# Designing a minibinder against a Blautia wexlerae LytTR-type domain

An aromatic ring near the target's C-terminus, the last phenylalanine in the chain, touches all three helices of the starting 86-residue minibinder. The target is an HTH LytTR-type domain-containing protein from Blautia wexlerae. Every complex here is a model, and every binding outcome is predicted rather than measured.

Target: MTLNDVDYLEAQNKQVLVCLSNGTTLKIRELFAKCEGVFTPAKGFFKCHRSYIVNLSHIKQFTRTMVTTGISSVPISRNNYSAFKDAYFSYMFDSNSG

Starting binder: SYKKYYKKLEKLEKLVAKLEKYKSKKSKKLRKRIRRLLREIKKVLRELEKAEDDNDELINKLVRLIHRLIKAVRELRIAVKEEEKN

Modelled complex:
């Protein structure tokens, strides 16, 4: 598994769900806070909600409250929308300029 | 605001200009497509700047245009590398 295989992460109790682009979901016994240190904005990931980290390069569309990757949608916290939008477009535009 | 993205678009315009020396039909076609996409993206950014609130349709149009741009830039880089082998 590489980072580019991941659509998003979801915090669940003492586990983290890793949802892959192929539709597979992996369960890992890890603290979500540790995943935040691996799945970082520099690597194209953004924590859009207290319980979700999304892969910015896998986003198909979003609204003020939801982001869609593949067939799944995950929530965006109201307070995170502006920062999420900025992170998304900055990341995607920077991907082109390299 | 959206103004900071114009600098990023300018960098891509300069990249395309530097690649004018590659003369294949594929490279020329891709550069033309990229320039068109850049113009469309600028138009959407201007529309977003005029709106008091974000418009979901405009935001998602920008998302679609950026995805097309990324694909076209990637294809141009591949085409340029193929031309360098000749």
């Amino acid at each position: 598994m590489t980072l580019n295989d991941v659509d998003y992460l979801e915090a669940q109790n003492k586990q983290v769900l890793v949802c892959l682009s192929n539709g597979t979901t992996l369960k890992i016994r890890e603290l979500f806070a540790k995943c935040e240190g691996v799945f970082t904005p520099a690597k194209g990931f953004f924590k859009c909600h207290r319980s979700y980290i999304v892969n910015l390069s896998h986003i198909k569309q979003f609204t003020r409250t939801m982001v869609t990757t593949g067939i799944s949608s995950v929530p965006i916290s109201r307070n995170n929308y502006s920062a999420f939008k900025d992170a998304y477009f900055s990341y995607m535009f920077d991907s082109n300029s390299g | 605001s959206y103004k900071k993205y114009y600098k990023k678009l300018e960098k891509l315009e300069k990249l395309v200009a530097k690649l004018e020396k590659y003369k294949s039909k594929k490279s020329k076609k891709l550069r033309k497509r990229i320039r068109r996409l850049l113009r469309e993206i600028k138009k959407v950014l201007r529309e977003l700047e005029k709106a008091e609130d974000d418009n979901d349709e405009l935001i998602n149009k920008l998302v679609r245009l950026i995805h097309r741009l990324i694909k076209a830039v990637r294809e141009l880089r591949i085409a340029v590398k193929e031309e360098e082998k000749n």

That phenylalanine is target F93. Mutated positions always belong to the binder, and the residues they contact belong to the target. Each variant is built on, and compared with, the reference, meaning the best design so far.

## The target helix and its tail

The first variant changes Y to H at position 5 and I to F at 66. Both original residues contact F89 and F93, and Y5 hydrogen-bonds to D86. The predicted outcome for target engagement is a large loss. Both new rings still reach the phenylalanines, but the D86 bonds disappear, which may contribute.

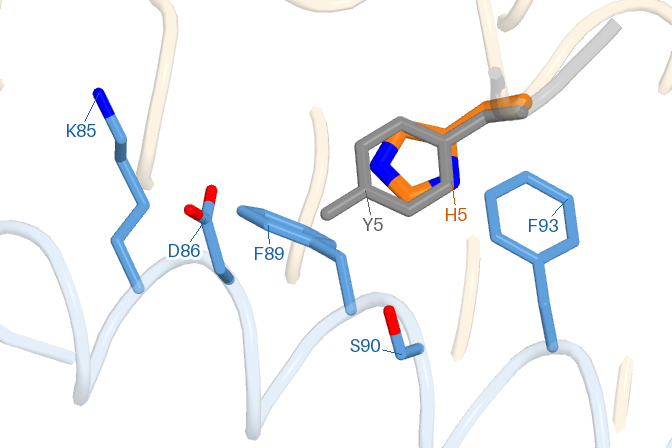
Y to H at 5 near target D86, F89 and F93, with the old side chain gray, the new one orange and target residues blue. Throughout, dashed lines are the polar contacts of just the one model drawn; a bond that most other predictions lack is treated as absent in the text.

Next come L to M at 12, N to L at 60, I to E at 66 and V to I at 73. L12 touches N96, N60 bonds to the F62 backbone, I66 meets both phenylalanines, and V73 grazes N96. Predicted affinity falls sharply. L60 loses the backbone bond, and although E66 gains one to F93, a carboxylate among aromatic rings is probably costly.

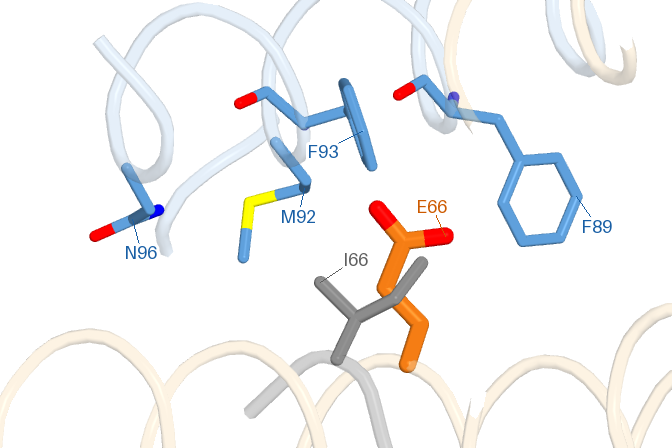
I to E at 66, with target F89, M92 and F93.

Another variant pairs L to I at 12, beside N96, with R to E at 77, where arginine bonds to the G98 backbone. This is a predicted loss for binding. I12 only brushes N96, and E77 has no lasting partner.

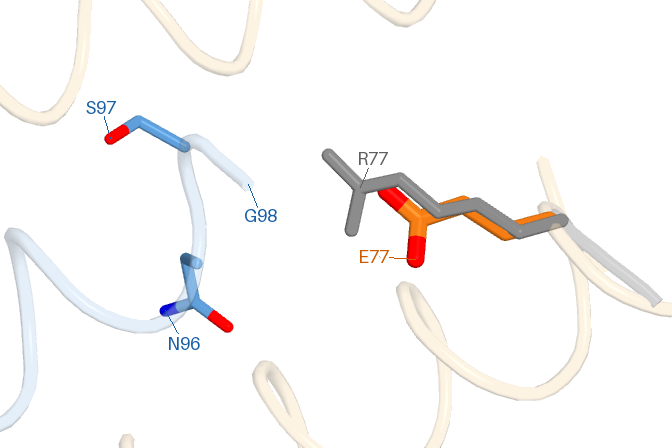
R to E at 77, with target N96, S97 and G98.

The same L to I at 12 now accompanies R to H at 77, replacing the same N96 and G98 partners. The modelled outcome is essentially no change. I12 touches N96 and S97, while H77 makes no stable contact. The G98 bond thus looks dispensable, and the previous loss points to glutamate, perhaps repelled by the target's terminal carboxylate.

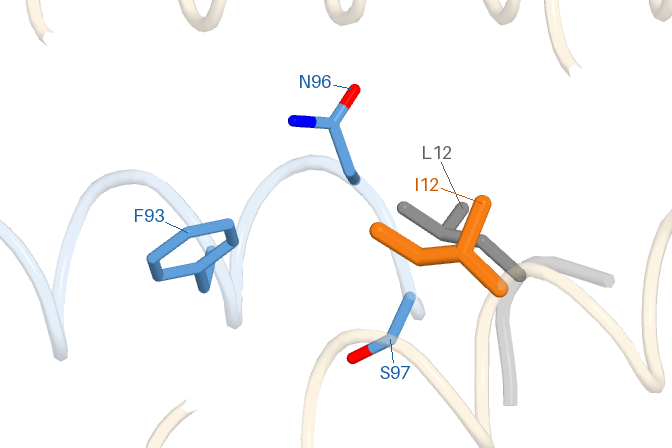
L to I at 12, with target F93, N96 and S97.

Y to Q at 5 comes with D to A at 56, replacing side chains that bond to D86 and touch T63, respectively. Computed affinity is reduced. Q5 keeps the aromatic contacts without the D86 bonds, and A56 loses contact. Either could be responsible.

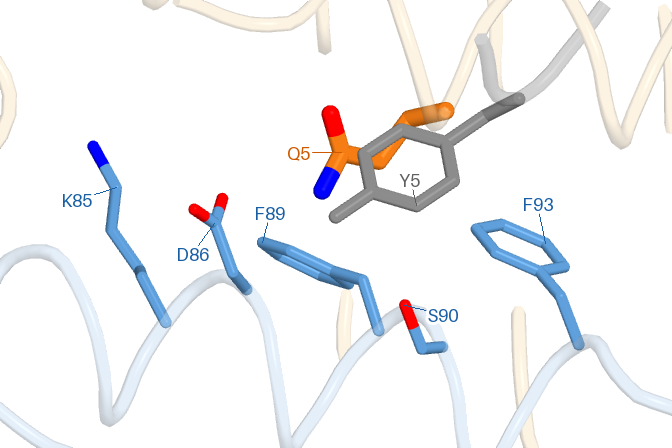
Y to Q at 5, with target D86, F89 and F93.

## Around F89 and F93

L to A at 62 and I to T at 66 shrink two residues resting on F89, with I66 also touching F93. The pair is a predicted gain and becomes the reference. A62 retains F89, while T66 meets M92 and F93. Smaller side chains may let helix 3 settle more comfortably, though neither mutation is tested alone.

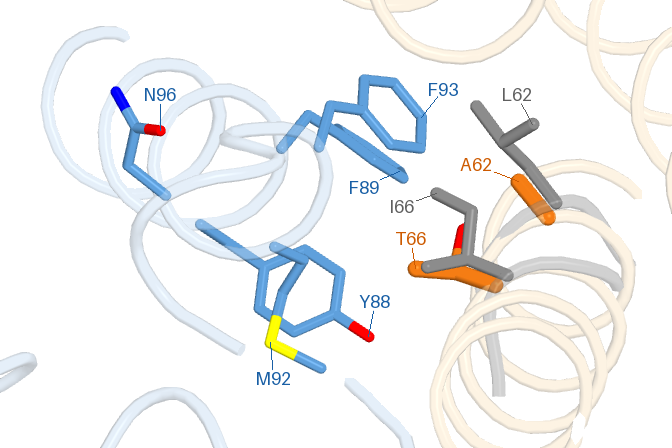
L to A at 62 and I to T at 66, with target F89, M92 and F93.

Next are K to A at 8, which lies against S90 and F93, and V to Q at 63, against F62 and Y88. The expected outcome is a large loss. A8 keeps only F93. Q63 bonds to Y88 and the K60 backbone, but binder K4 and Y5 lose D86. A polar amide may suit this aromatic patch poorly.

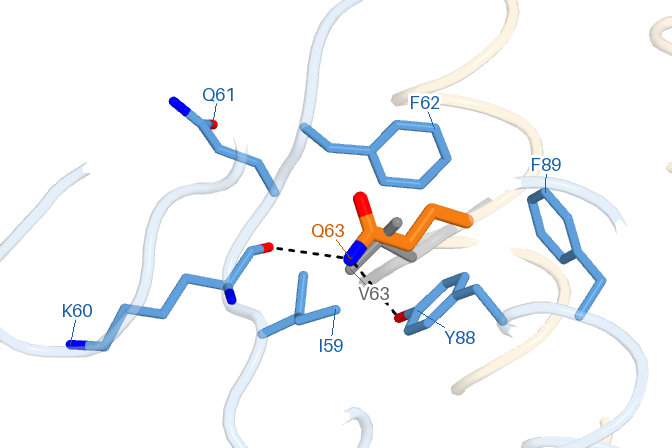
V to Q at 63, with target K60, F62, Y88 and F89.

L to F at 12 and I to V at 70 alter residues touching S95 and M92, respectively. Predicted affinity improves, and both enter the reference. F12 spans F93, N96 and S97, V70 touches N96, and binder K8 regains a salt bridge with D94. The broader ring plausibly covers the end of the target helix better.

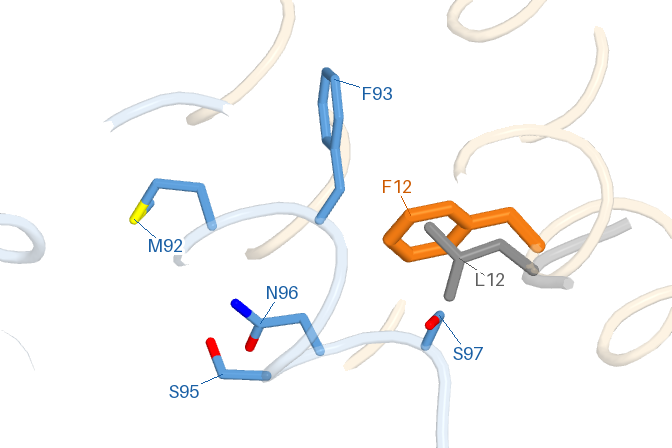
L to F at 12, with target F93, N96 and S97.

## The charged and polar rim

K to E at 8 replaces that D94 partner, while L to K at 15 replaces a leucine grazing S97. Together they are a large predicted loss. K15 finds no partner, and E8 puts negative charge beside D94, making repulsion a likely contributor.

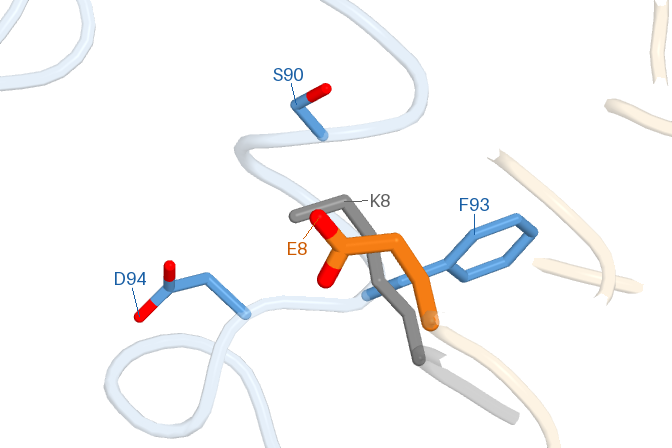
K to E at 8, with target S90, F93 and D94.

The next set is Y to F at 5, F to Y at 12, I to M at 59 and A to N at 62. The originals contact D86, the F93 to S97 stretch, F62 and F89, respectively. The modelled outcome is a steep loss. F5 lacks the hydroxyl that bonds to D86, Y12 retains only F93, and N62 hardly reaches F89. M59 adds F89, but polarity now seems misplaced overall.

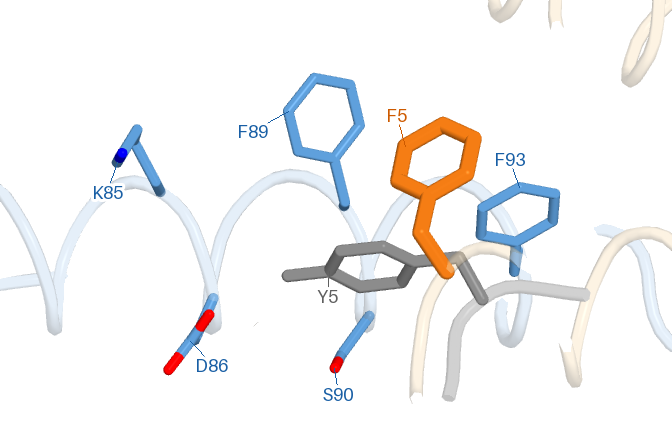
Y to F at 5, with target D86, F89 and F93.

K to H at 4 and K to Y at 8 replace the lysines paired with D86 and D94. Alongside come I to Y at 41, which skims F93, and T to I at 66, against M92 and F93. Predicted affinity drops heavily. Both tyrosines reach F89 and F93, and I66 adds Y88, but the extra packing apparently cannot replace the lysines' salt bridges.

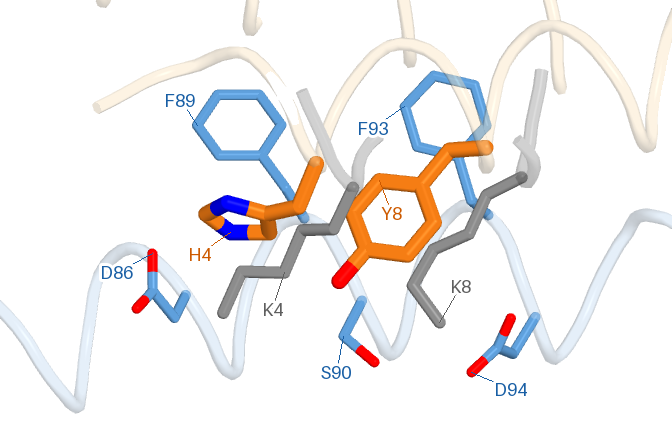
K to H at 4 and K to Y at 8, with target D86, F93 and D94.

K to R at 8 and V to S at 70 change the partners of D94 and N96. This is a computed loss for binding. R8 bonds to the S90 backbone without bridging to D94, and S70 only grazes M92. Charge alone may be insufficient at 8, though the smaller, polar serine could equally explain it.

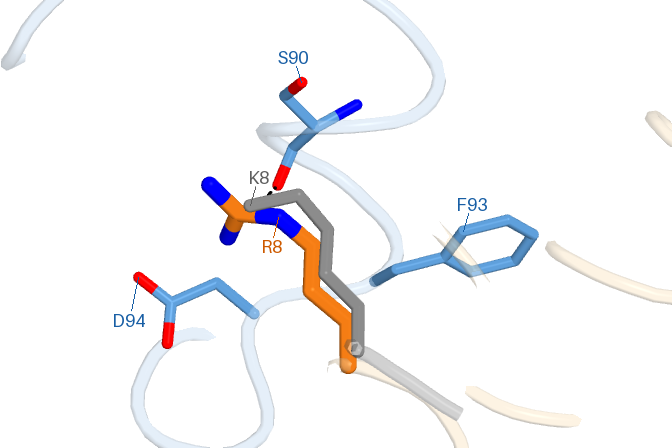
K to R at 8, with target S90, F93 and D94.

## Helix 3 and the edges of the site

Another variant combines L to F at 9, I to K at 59, N to Y at 60 and A to G at 62. L9 touches F93, I59 and N60 meet F62, and A62 touches F89. The predicted outcome is a large loss. The binder shifts position: F9 keeps F93 and Y60 bonds to R64, but K59 and G62 lose contact. Removing those nonpolar supports probably unseats helix 3.

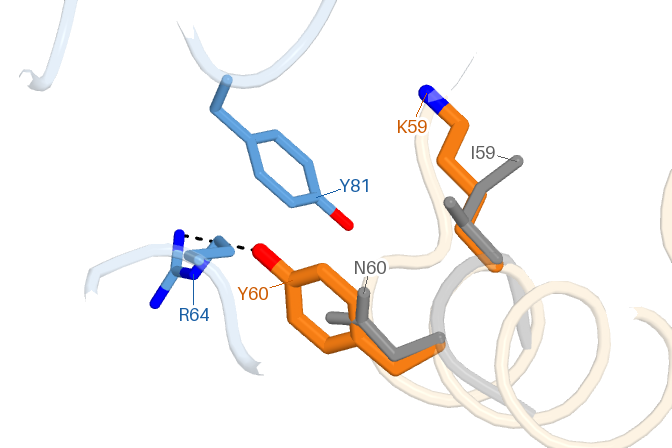
I to K at 59 and N to Y at 60, with target R64 and Y81 and the old binder laid onto the new pose.

K to R at 11, R to K at 31, I to V at 59 and A to F at 62 follow. K11 brushes S97, R31 has no partner, I59 touches F62 and A62 touches F89. Modelled affinity is about unchanged. R11 bridges to D94, V59 adds K85 and F62 of the binder adds F93, while binder D54 loses its bond to Y81. Position 62 appears to tolerate nonpolar side chains of very different sizes.

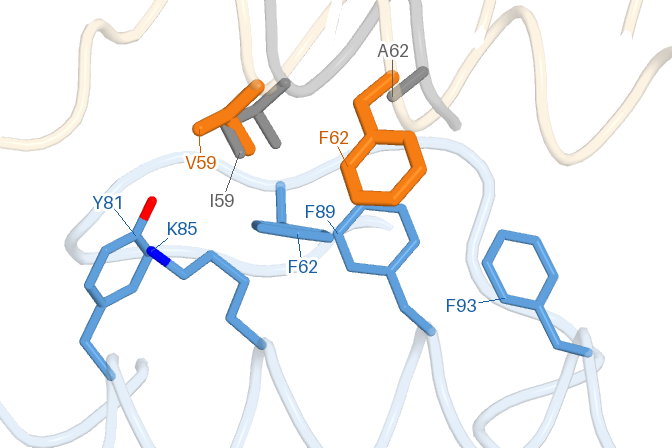
I to V at 59 and A to F at 62, with target F62, K85, F89 and F93.

Next are L to M at 15, A to L at 62, H to I at 67 and R to Q at 74. L15 and R74 skim the tail, A62 touches F89, and H67 bonds to target Y88 and the target I59 backbone. The set is a predicted gain and joins the reference. I67 rests against K60, L62 keeps F89, and binder D56 bridges to R64, while M15 and Q74 remain marginal. Nonpolar packing may serve better at 67 than histidine's bonds, although the credit cannot be separated.

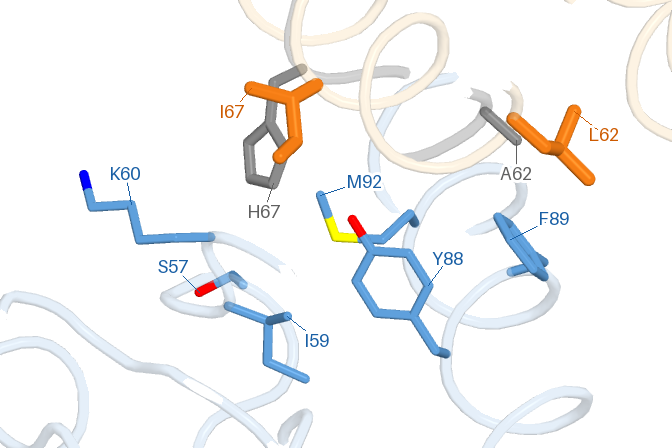
A to L at 62 and H to I at 67, with target K60, Y88 and F89.

K to R at 11 returns with L to A at 30, R to K at 77 and E to K at 84. K11 grazes S97, R77 bonds to the N96 and G98 backbones, and the other two have no stable contacts. The computed outcome is no real change. R11 bridges to D94 and K77 keeps G98, so that added salt bridge again brings no evident benefit.

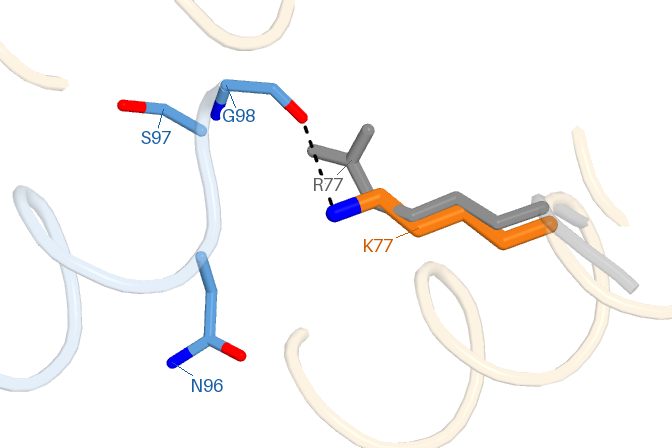
R to K at 77, with target N96, S97 and G98.

I to E at 67 and V to F at 70 replace residues resting on K60 and on M92 and N96, respectively. Predicted affinity is greatly reduced. E67 scarcely touches K60 despite the opposite charge. F70 keeps both partners, but may be too bulky.

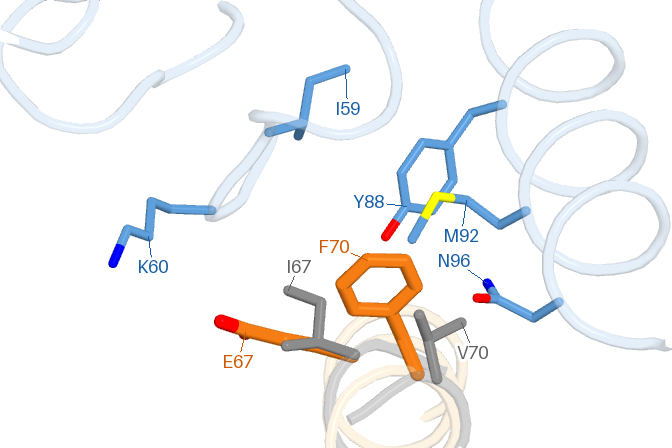
I to E at 67 and V to F at 70, with target K60, M92 and N96.

## What the target asks for

The best design has F12, M15, T66, I67, V70 and Q74, with leucine restored at 62. It is predicted to bind far better than the start, through a confidently modelled interface.

Final binder: SYKKYYKKLEKFEKMVAKLEKYKSKKSKKLRKRIRRLLREIKKVLRELEKAEDDNDELINKLVRLTIRLVKAVQELRIAVKEEEKN

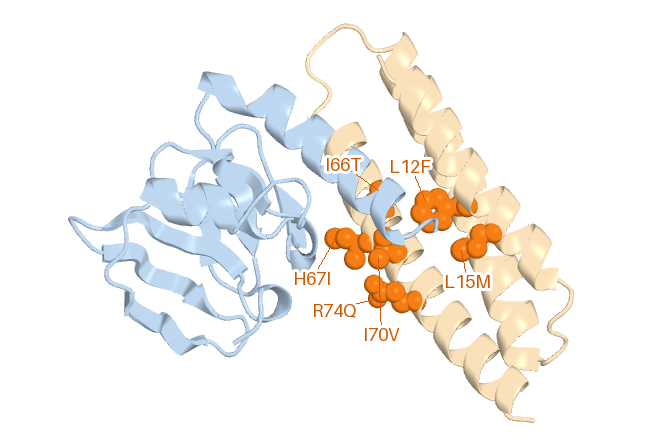
The final complex, with the target pale blue, the binder pale orange and side chains that differ from the start as orange spheres.

The predictions favor a largely nonpolar face over target F62, Y88, F89, M92 and F93. Binder L9 and F12 supply it from helix 1. Helix 3 contributes aliphatic residues at 59, 62 and 63, and compact branched ones at 66 and 70, with I67 against target K60. At the rim, they favor K4 and Y5 facing D86, K8 facing D94, and D56 facing R64.

Most of these preferences come from combined mutations, so they remain inferences. The predictions argue against acids at 8, 66, 67 and 77, against lysine at 59 or amides at 62 and 63, and against either serine or a large ring at 70. They also discourage giving up the Y5 hydroxyl or the K8 salt bridge.